Designing a minibinder against an RNA-binding protein from Candidatus Edwardsbacteria

Target sequence: MAKTIIIDGYNLAFASGKIRPVLLKEKKEGRALLLDILAGYKKALGYDITVIFDGAEGKEHKGDRVRGIRVFYSKPPQNADRVIKDKASIMKKTKTLTVVTSDRELAHHVKGRQVEVIGSGAFLEKMEREMTLRGADKERPGKIDVKEWMEYFGIKGKE

Starting binder sequence: QYILDRTLYIIENGDYDDEGAAALAAFAFFLSGPSSGEALLQFHREAKKMTKKEIIELLKKIKKQ

This is the structural model for those sequences.
């Protein structure tokens, strides 16, 4: 049985120094980037992942799948916090679940016996640890310069 | 390097299509690659154009260094 994670989408994206600039320039690109990264995470670790975004996309509670990630957008006047609270309230009746957010009020509201809350920054660190979990290997042989990736296949980066 | 090794293992031993391999590579790049959001976005865009074979070949060449 896969462990279930509910993610406060923009809260997580803004916590990432890599994703936040993309999101600030164009929200659609930032959301797509986040979802593809989480799709890779899901495939690597086998979690069941749901992402909630604030927005008037007109798809509140509609479970669109983006590469295996279930995505919901809040519909005003409800925000993402309310959607997360509602989903956690229902899902905790049959599942142990993790909610990812750094919002203290939301964390306090949903945290309980069946619901763990992890801050967005801590979640980013958790993802890295899970990919290096074997014996807590010393860090960093996997850090790679962007030039290395780009030059290897002739992909030009912006200089 | 451990992130690249594990990513390769997952891609080579899983029944993933091109899209799945691209997602795994993007995740690996996010964790272990450069700190620039622009570079991450460029890699993300290019990986989506690649086949599973091309992605495996890319990761193997990078790992070899």

Every structure and binding outcome described here is computed rather than measured.

Variant 1. Problem: Binder A23, in helix 2, rests against target A39. What does A23→G do? Solution: Predicted binding is weaker, so the starting binder remains the working design. Glycine only grazes target D36, and binder E19 loses its salt bridge to target R67. Removing the methyl group probably costs both packing and helix stability.

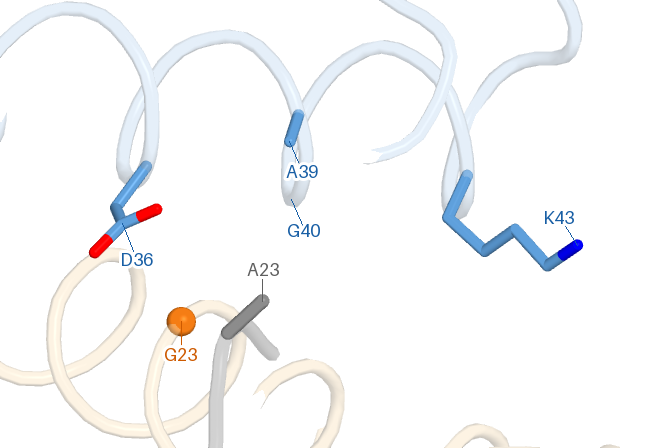
A23→G beside target D36, A39, G40 and K43, with the old side chain gray, the new one orange and target residues blue. Here and below, any dashes link polar atoms that lie close in one sampled model; only those that persist from model to model count as bonds in the text.

Variant 2. Problem: Binder L24, in helix 2, lies against target G40, K43 and A44. How does L24→M fare? Solution: Predicted binding is unchanged, and leucine stays. Methionine keeps only the G40 contact, and binder K48 loses its salt bridge to target D36. The contacts do not explain why these losses are tolerated.

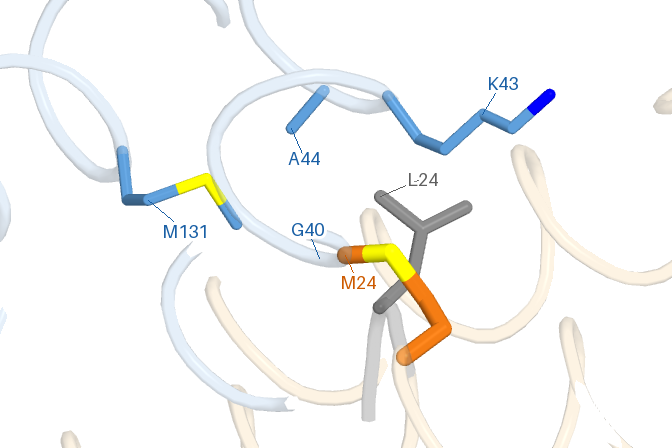
L24→M with target G40, K43, A44 and M131.

Variant 3. Problem: Binder E19 pairs with target R67, while G20, also in helix 2, skims target K43 and loop residue S35 skims target G17 and K18. What follows from E19→N, G20→W and S35→T together? Solution: Predicted binding is about the same, and none is kept. Tryptophan covers target A39, K43, R67 and G68, but the salt bridge goes, as does binder Y16's hydrogen bond to the target K43 backbone. Gains and losses may cancel.

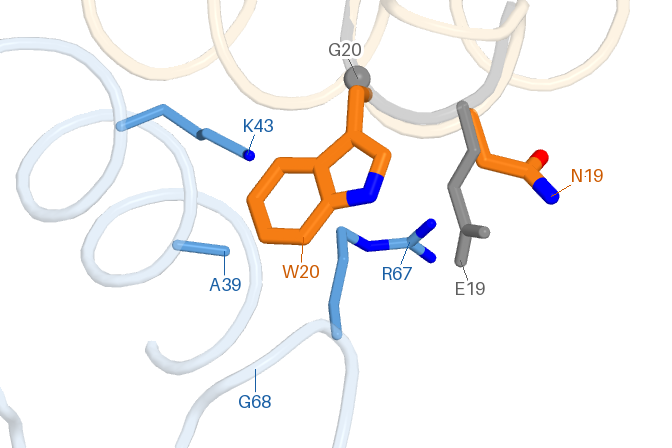
G20→W and E19→N with target A39, K43, R67 and G68.

Variant 4. Problem: Binder S32, in helix 2, lightly brushes target G142, K143 and I144. Does S32→N matter? Solution: Predicted binding holds level, so serine stays. Asparagine hydrogen-bonds to the target G142 backbone, perhaps merely replacing a bond to water.

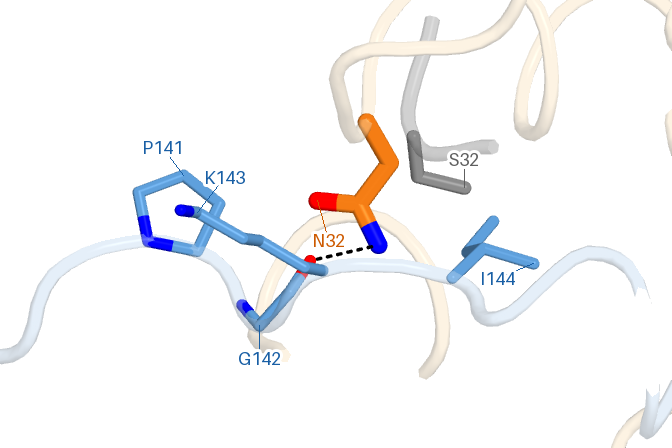
S32→N with target P141, G142, K143 and I144.

Variant 5. Problem: What happens when binder A23, which touches target A39, undergoes A23→S? Solution: Predicted binding is improved, and S23 enters the working design. Serine keeps the A39 contact and hydrogen-bonds to target D36, although binder K48 loses its bridge to that aspartate. A small hydroxyl side chain seems to supply both the packing that glycine lacks and a partner for the carboxylate.

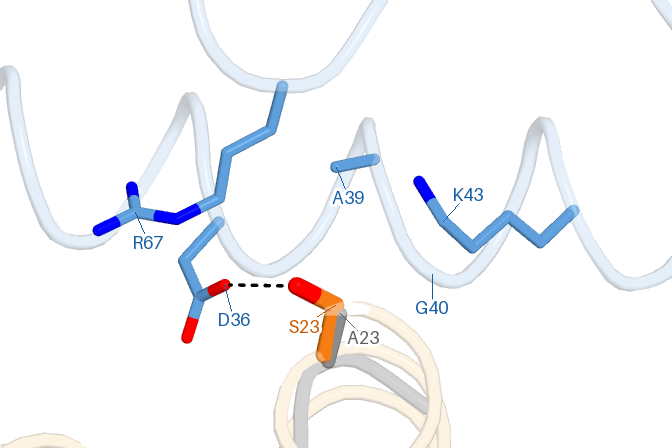
A23→S with target D36, A39, G40, K43 and R67.

Variant 6. Problem: Binder H44, in helix 3, touches target L33 and hydrogen-bonds to target D36. What does H44→R bring? Solution: Predicted binding is reduced, and histidine stays. Arginine reaches target A32 and forms a salt bridge with D36, but sits near the positive target R67, and binder S23 loses its bond to D36. Repulsion and competition for the aspartate may outweigh the new bridge.

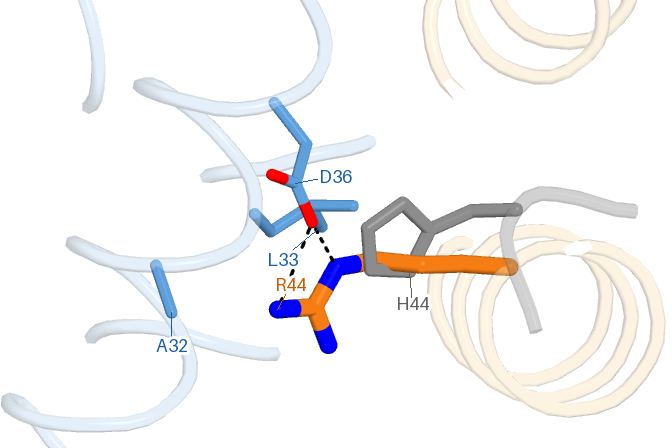
H44→R with target A32, L33 and D36.

Variant 7. Problem: Binder F27, in helix 2, nestles against target G40, Y41, M127 and M131. What comes of F27→N? Solution: There is no clear change in predicted binding, and phenylalanine stays. Asparagine retains G40 and hydrogen-bonds to the target I37 backbone, while binder F30 picks up target M127. These contacts may compensate for the missing ring.

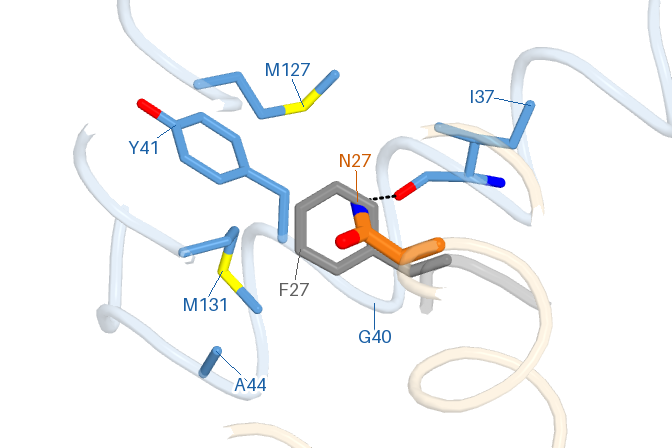
F27→N with target I37, G40, Y41, A44, M127 and M131.

Variant 8. Problem: How does F27→Y fare at that same binder position, among target G40, Y41, M127 and M131? Solution: The variant has weaker predicted binding and is dropped. Tyrosine keeps all four contacts, adds target A44 and hydrogen-bonds to the target M127 backbone. The contacts do not explain the decline, though the larger ring substituent may be awkward to bury.

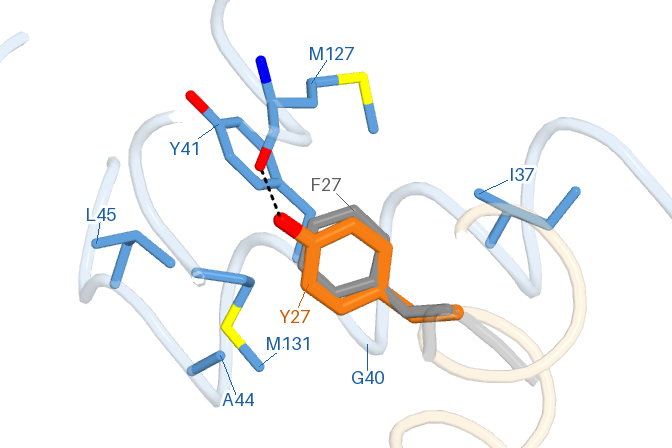
F27→Y with target I37, G40, Y41, A44, L45, M127 and M131.

Variant 9. Problem: Binder L31, in helix 2, meets target M127, E128 and M131. What is the effect of L31→Y? Solution: Predicted binding is reduced, so leucine remains. Tyrosine bonds to the target L124 backbone and still touches E128, but leaves both methionines. The binder shifts, breaking hydrogen bonds from its R6 to the target E130 backbone and its S23 to target D36. The ring is probably too bulky for the original fit.

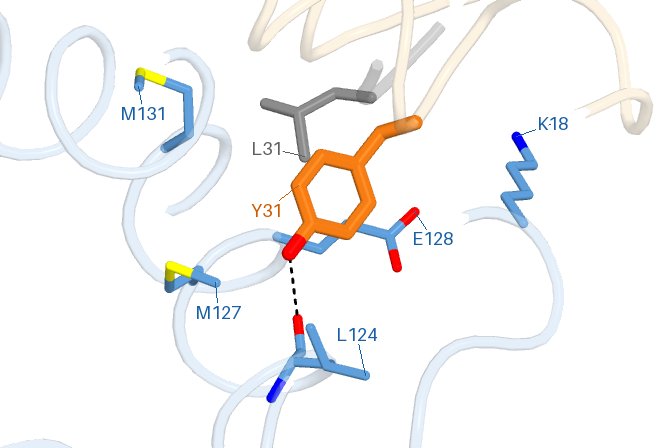
L31→Y with target K18, L124, M127, E128 and M131.

Variant 10. Problem: In binder helix 2, G20 grazes target K43 and A26 grazes target D36 and I37; in helix 3, K48 lies near target R67. What do G20→D, A26→T and K48→R do together? Solution: Predicted binding is stronger, and all three join the working design. D20 forms a salt bridge with K43, T26 hydrogen-bonds to D36, and R48 bridges to D36 while still near R67. Better pairing with the target's charges is a likely cause, but no single replacement can be credited.

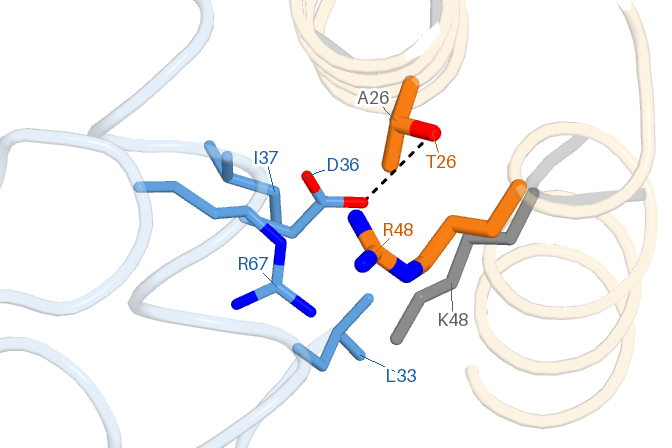
A26→T and K48→R with target L33, D36, I37 and R67.

Variant 11. Problem: Binder H44 still touches target L33 and bonds to target D36. What does H44→R do in this new setting? Solution: This time predicted binding is unchanged, and histidine is retained. Arginine again bridges to D36 near target R67, and now binder T26 loses its bond to D36. A new backbone hydrogen bond between binder G33 and target K18 may offset that. In both settings, arginine seems to displace another partner of the aspartate.

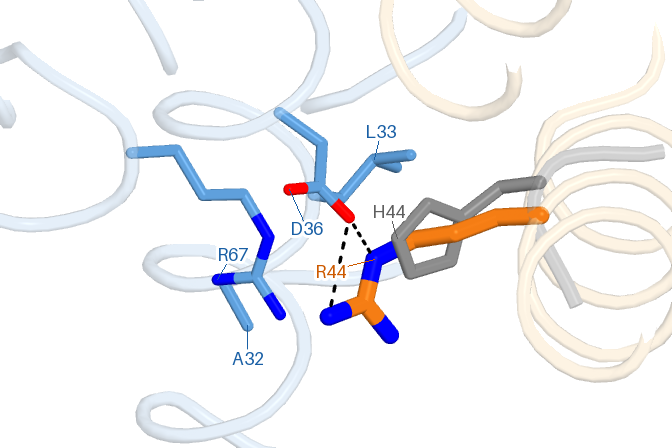
H44→R with target A32, L33, D36 and R67.

Variant 12. Problem: Binder E19 now touches target R67 without a salt bridge. How does E19→D compare? Solution: Predicted binding stays much the same, and glutamate remains. The shorter aspartate makes no lasting contact with the target, suggesting that this position contributes little.

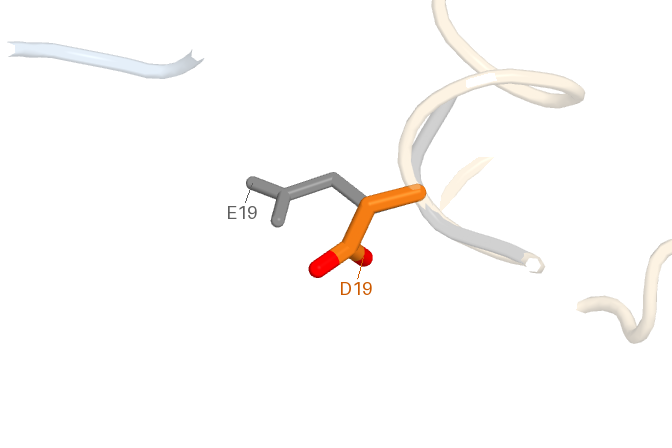
E19→D, with the old binder laid onto the new pose and no target residue close enough to draw.

Variant 13. Problem: Binder P34, in a loop, leans on target V146 and W149. What results from P34→A? Solution: The replacement leaves predicted binding unchanged and is not adopted. Alanine gives up those contacts but makes a backbone hydrogen bond to target K18, which binder L40 no longer touches. The exchange appears roughly even.

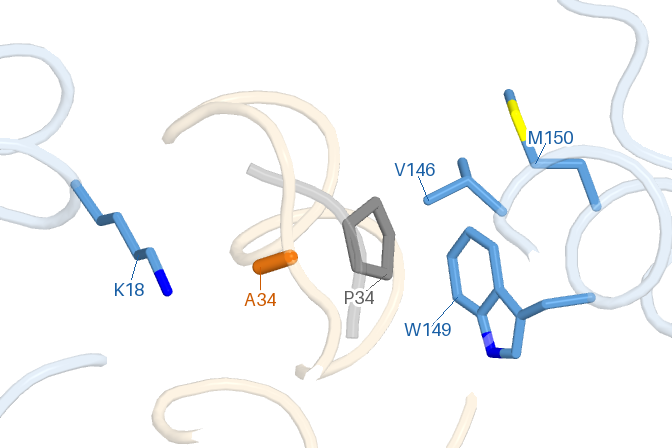
P34→A with target K18, V146, W149 and M150.

Variant 14. Problem: Binder E19 touches target R67; binder F27 contacts target I37, G40, Y41, M127 and M131; and binder A39, in helix 3, skims target M150. What about E19→I, F27→D and A39→H together? Solution: Predicted binding is weaker, and the set is discarded. I19 still touches R67, and H39 reaches target V146, W149 and M150. D27 bonds to the Y41 backbone but loses both methionines. Since neutral asparagine is tolerated there, burying a charge is a plausible cost, though this variant does not isolate it.

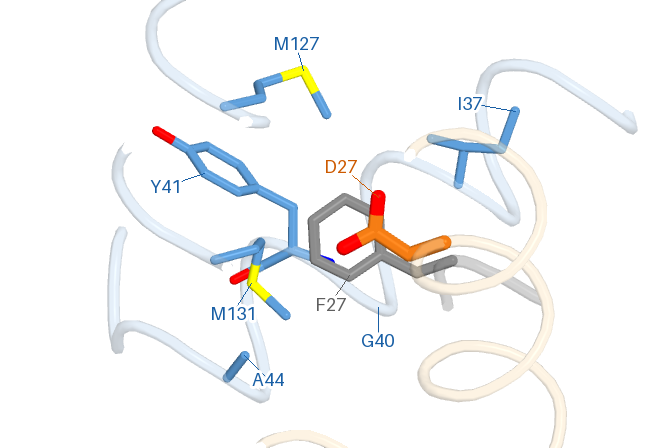
F27→D with target I37, G40, Y41, A44, M127 and M131.

Variant 15. Problem: Binder Y2, at the start of helix 1, now only brushes target M131. What does Y2→P do? Solution: Predicted binding is improved, and P2 is carried forward. Proline likewise makes only glancing contact with M131, so the contacts offer no explanation. Proline often suits a helix's first turn and may help the binder's own shape.

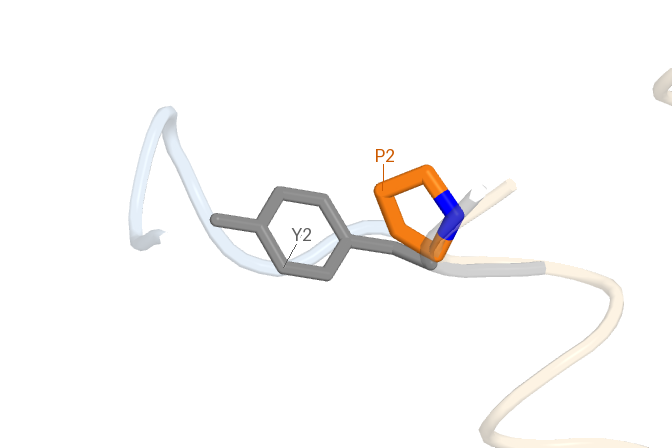
Y2→P, with the old binder laid onto the new pose and no target residue near enough to show.

Variant 16. Problem: Binder D20 bridges to target K43, binder L24 lies on target G40, K43 and A44, and binder L40, in helix 3, touches target K18 and L33. How do D20→P, L24→E and L40→I fare together? Solution: Predicted binding is much weaker, and none is kept. I40 preserves its contacts and E24 adds a bond to the A44 backbone, but P20 cannot form the salt bridge. Binder Y16, S23 and T26 all lose their hydrogen bonds to the target. Proline and a partly buried charge may together disturb how helix 2 sits.

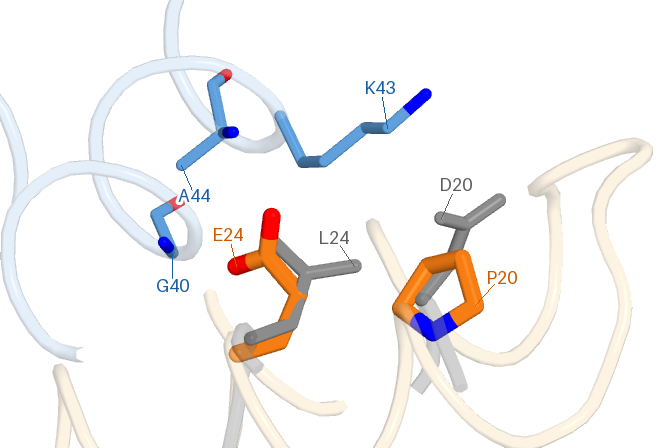
L24→E and D20→P with target G40, K43 and A44, the old binder laid onto the new pose.

Variant 17. Problem: Binder S23 bonds to target D36; binder F30, in helix 2, contacts target S16, K18, I19, I37 and L124; and binder R48 touches target R67. What follows from S23→K, F30→M and R48→Y? Solution: Predicted binding is greatly reduced, and the working design stands. K23 leaves D36 and lies against the positive R67, while M30 keeps only I37 and the backbone bond to K18. Y48 bonds to D36, but binder T26 lets go of it. Lost packing and lost hydrogen bonds probably both contribute, in unknown shares.

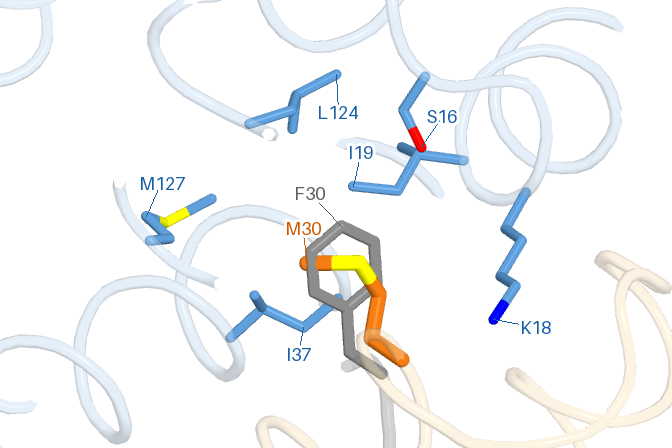
F30→M with target S16, K18, I19, I37, L124 and M127.

The best design overall is variant 15, carrying Y2→P, G20→D, A23→S, A26→T and K48→R. Its predicted binding is far stronger than the starting binder's, and its interface is modelled with confidence.

Final binder sequence: QPILDRTLYIIENGDYDDEDAASLATFAFFLSGPSSGEALLQFHREARKMTKKEIIELLKKIKKQ

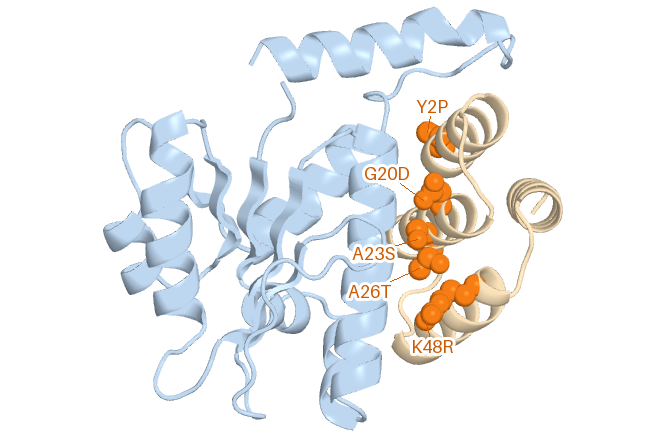
The final complex, with the target pale blue, the binder pale orange and side chains that differ from the start as orange spheres.

The predictions favor a binder whose helix 2 lays hydrophobic side chains along the target: L24 on target G40 and A44, F27 and L31 on target M127 and M131, and F30 on target I19, I37 and L124. Binder position 24 also tolerates methionine, and position 27 asparagine.

Around this core, they favor modest-sized hydrogen-bond donors for target D36, namely binder S23, T26 and H44, and an acidic binder residue 20 facing target K43. Binder R6 and Y16 bond to the target backbone, and binder R45 pairs with target E29. Proline is favored at binder position 2. R48 arrives as part of a favorable set, but its bridge to target D36 is absent from the final model.

On the binder, the predictions argue against glycine at 23 and tyrosine at 27 or 31, and show no benefit from arginine at 44. More tentatively, since the evidence comes from combined replacements, they disfavor acids at 24 or 27, proline at 20, lysine at 23 and loss of the ring at 30.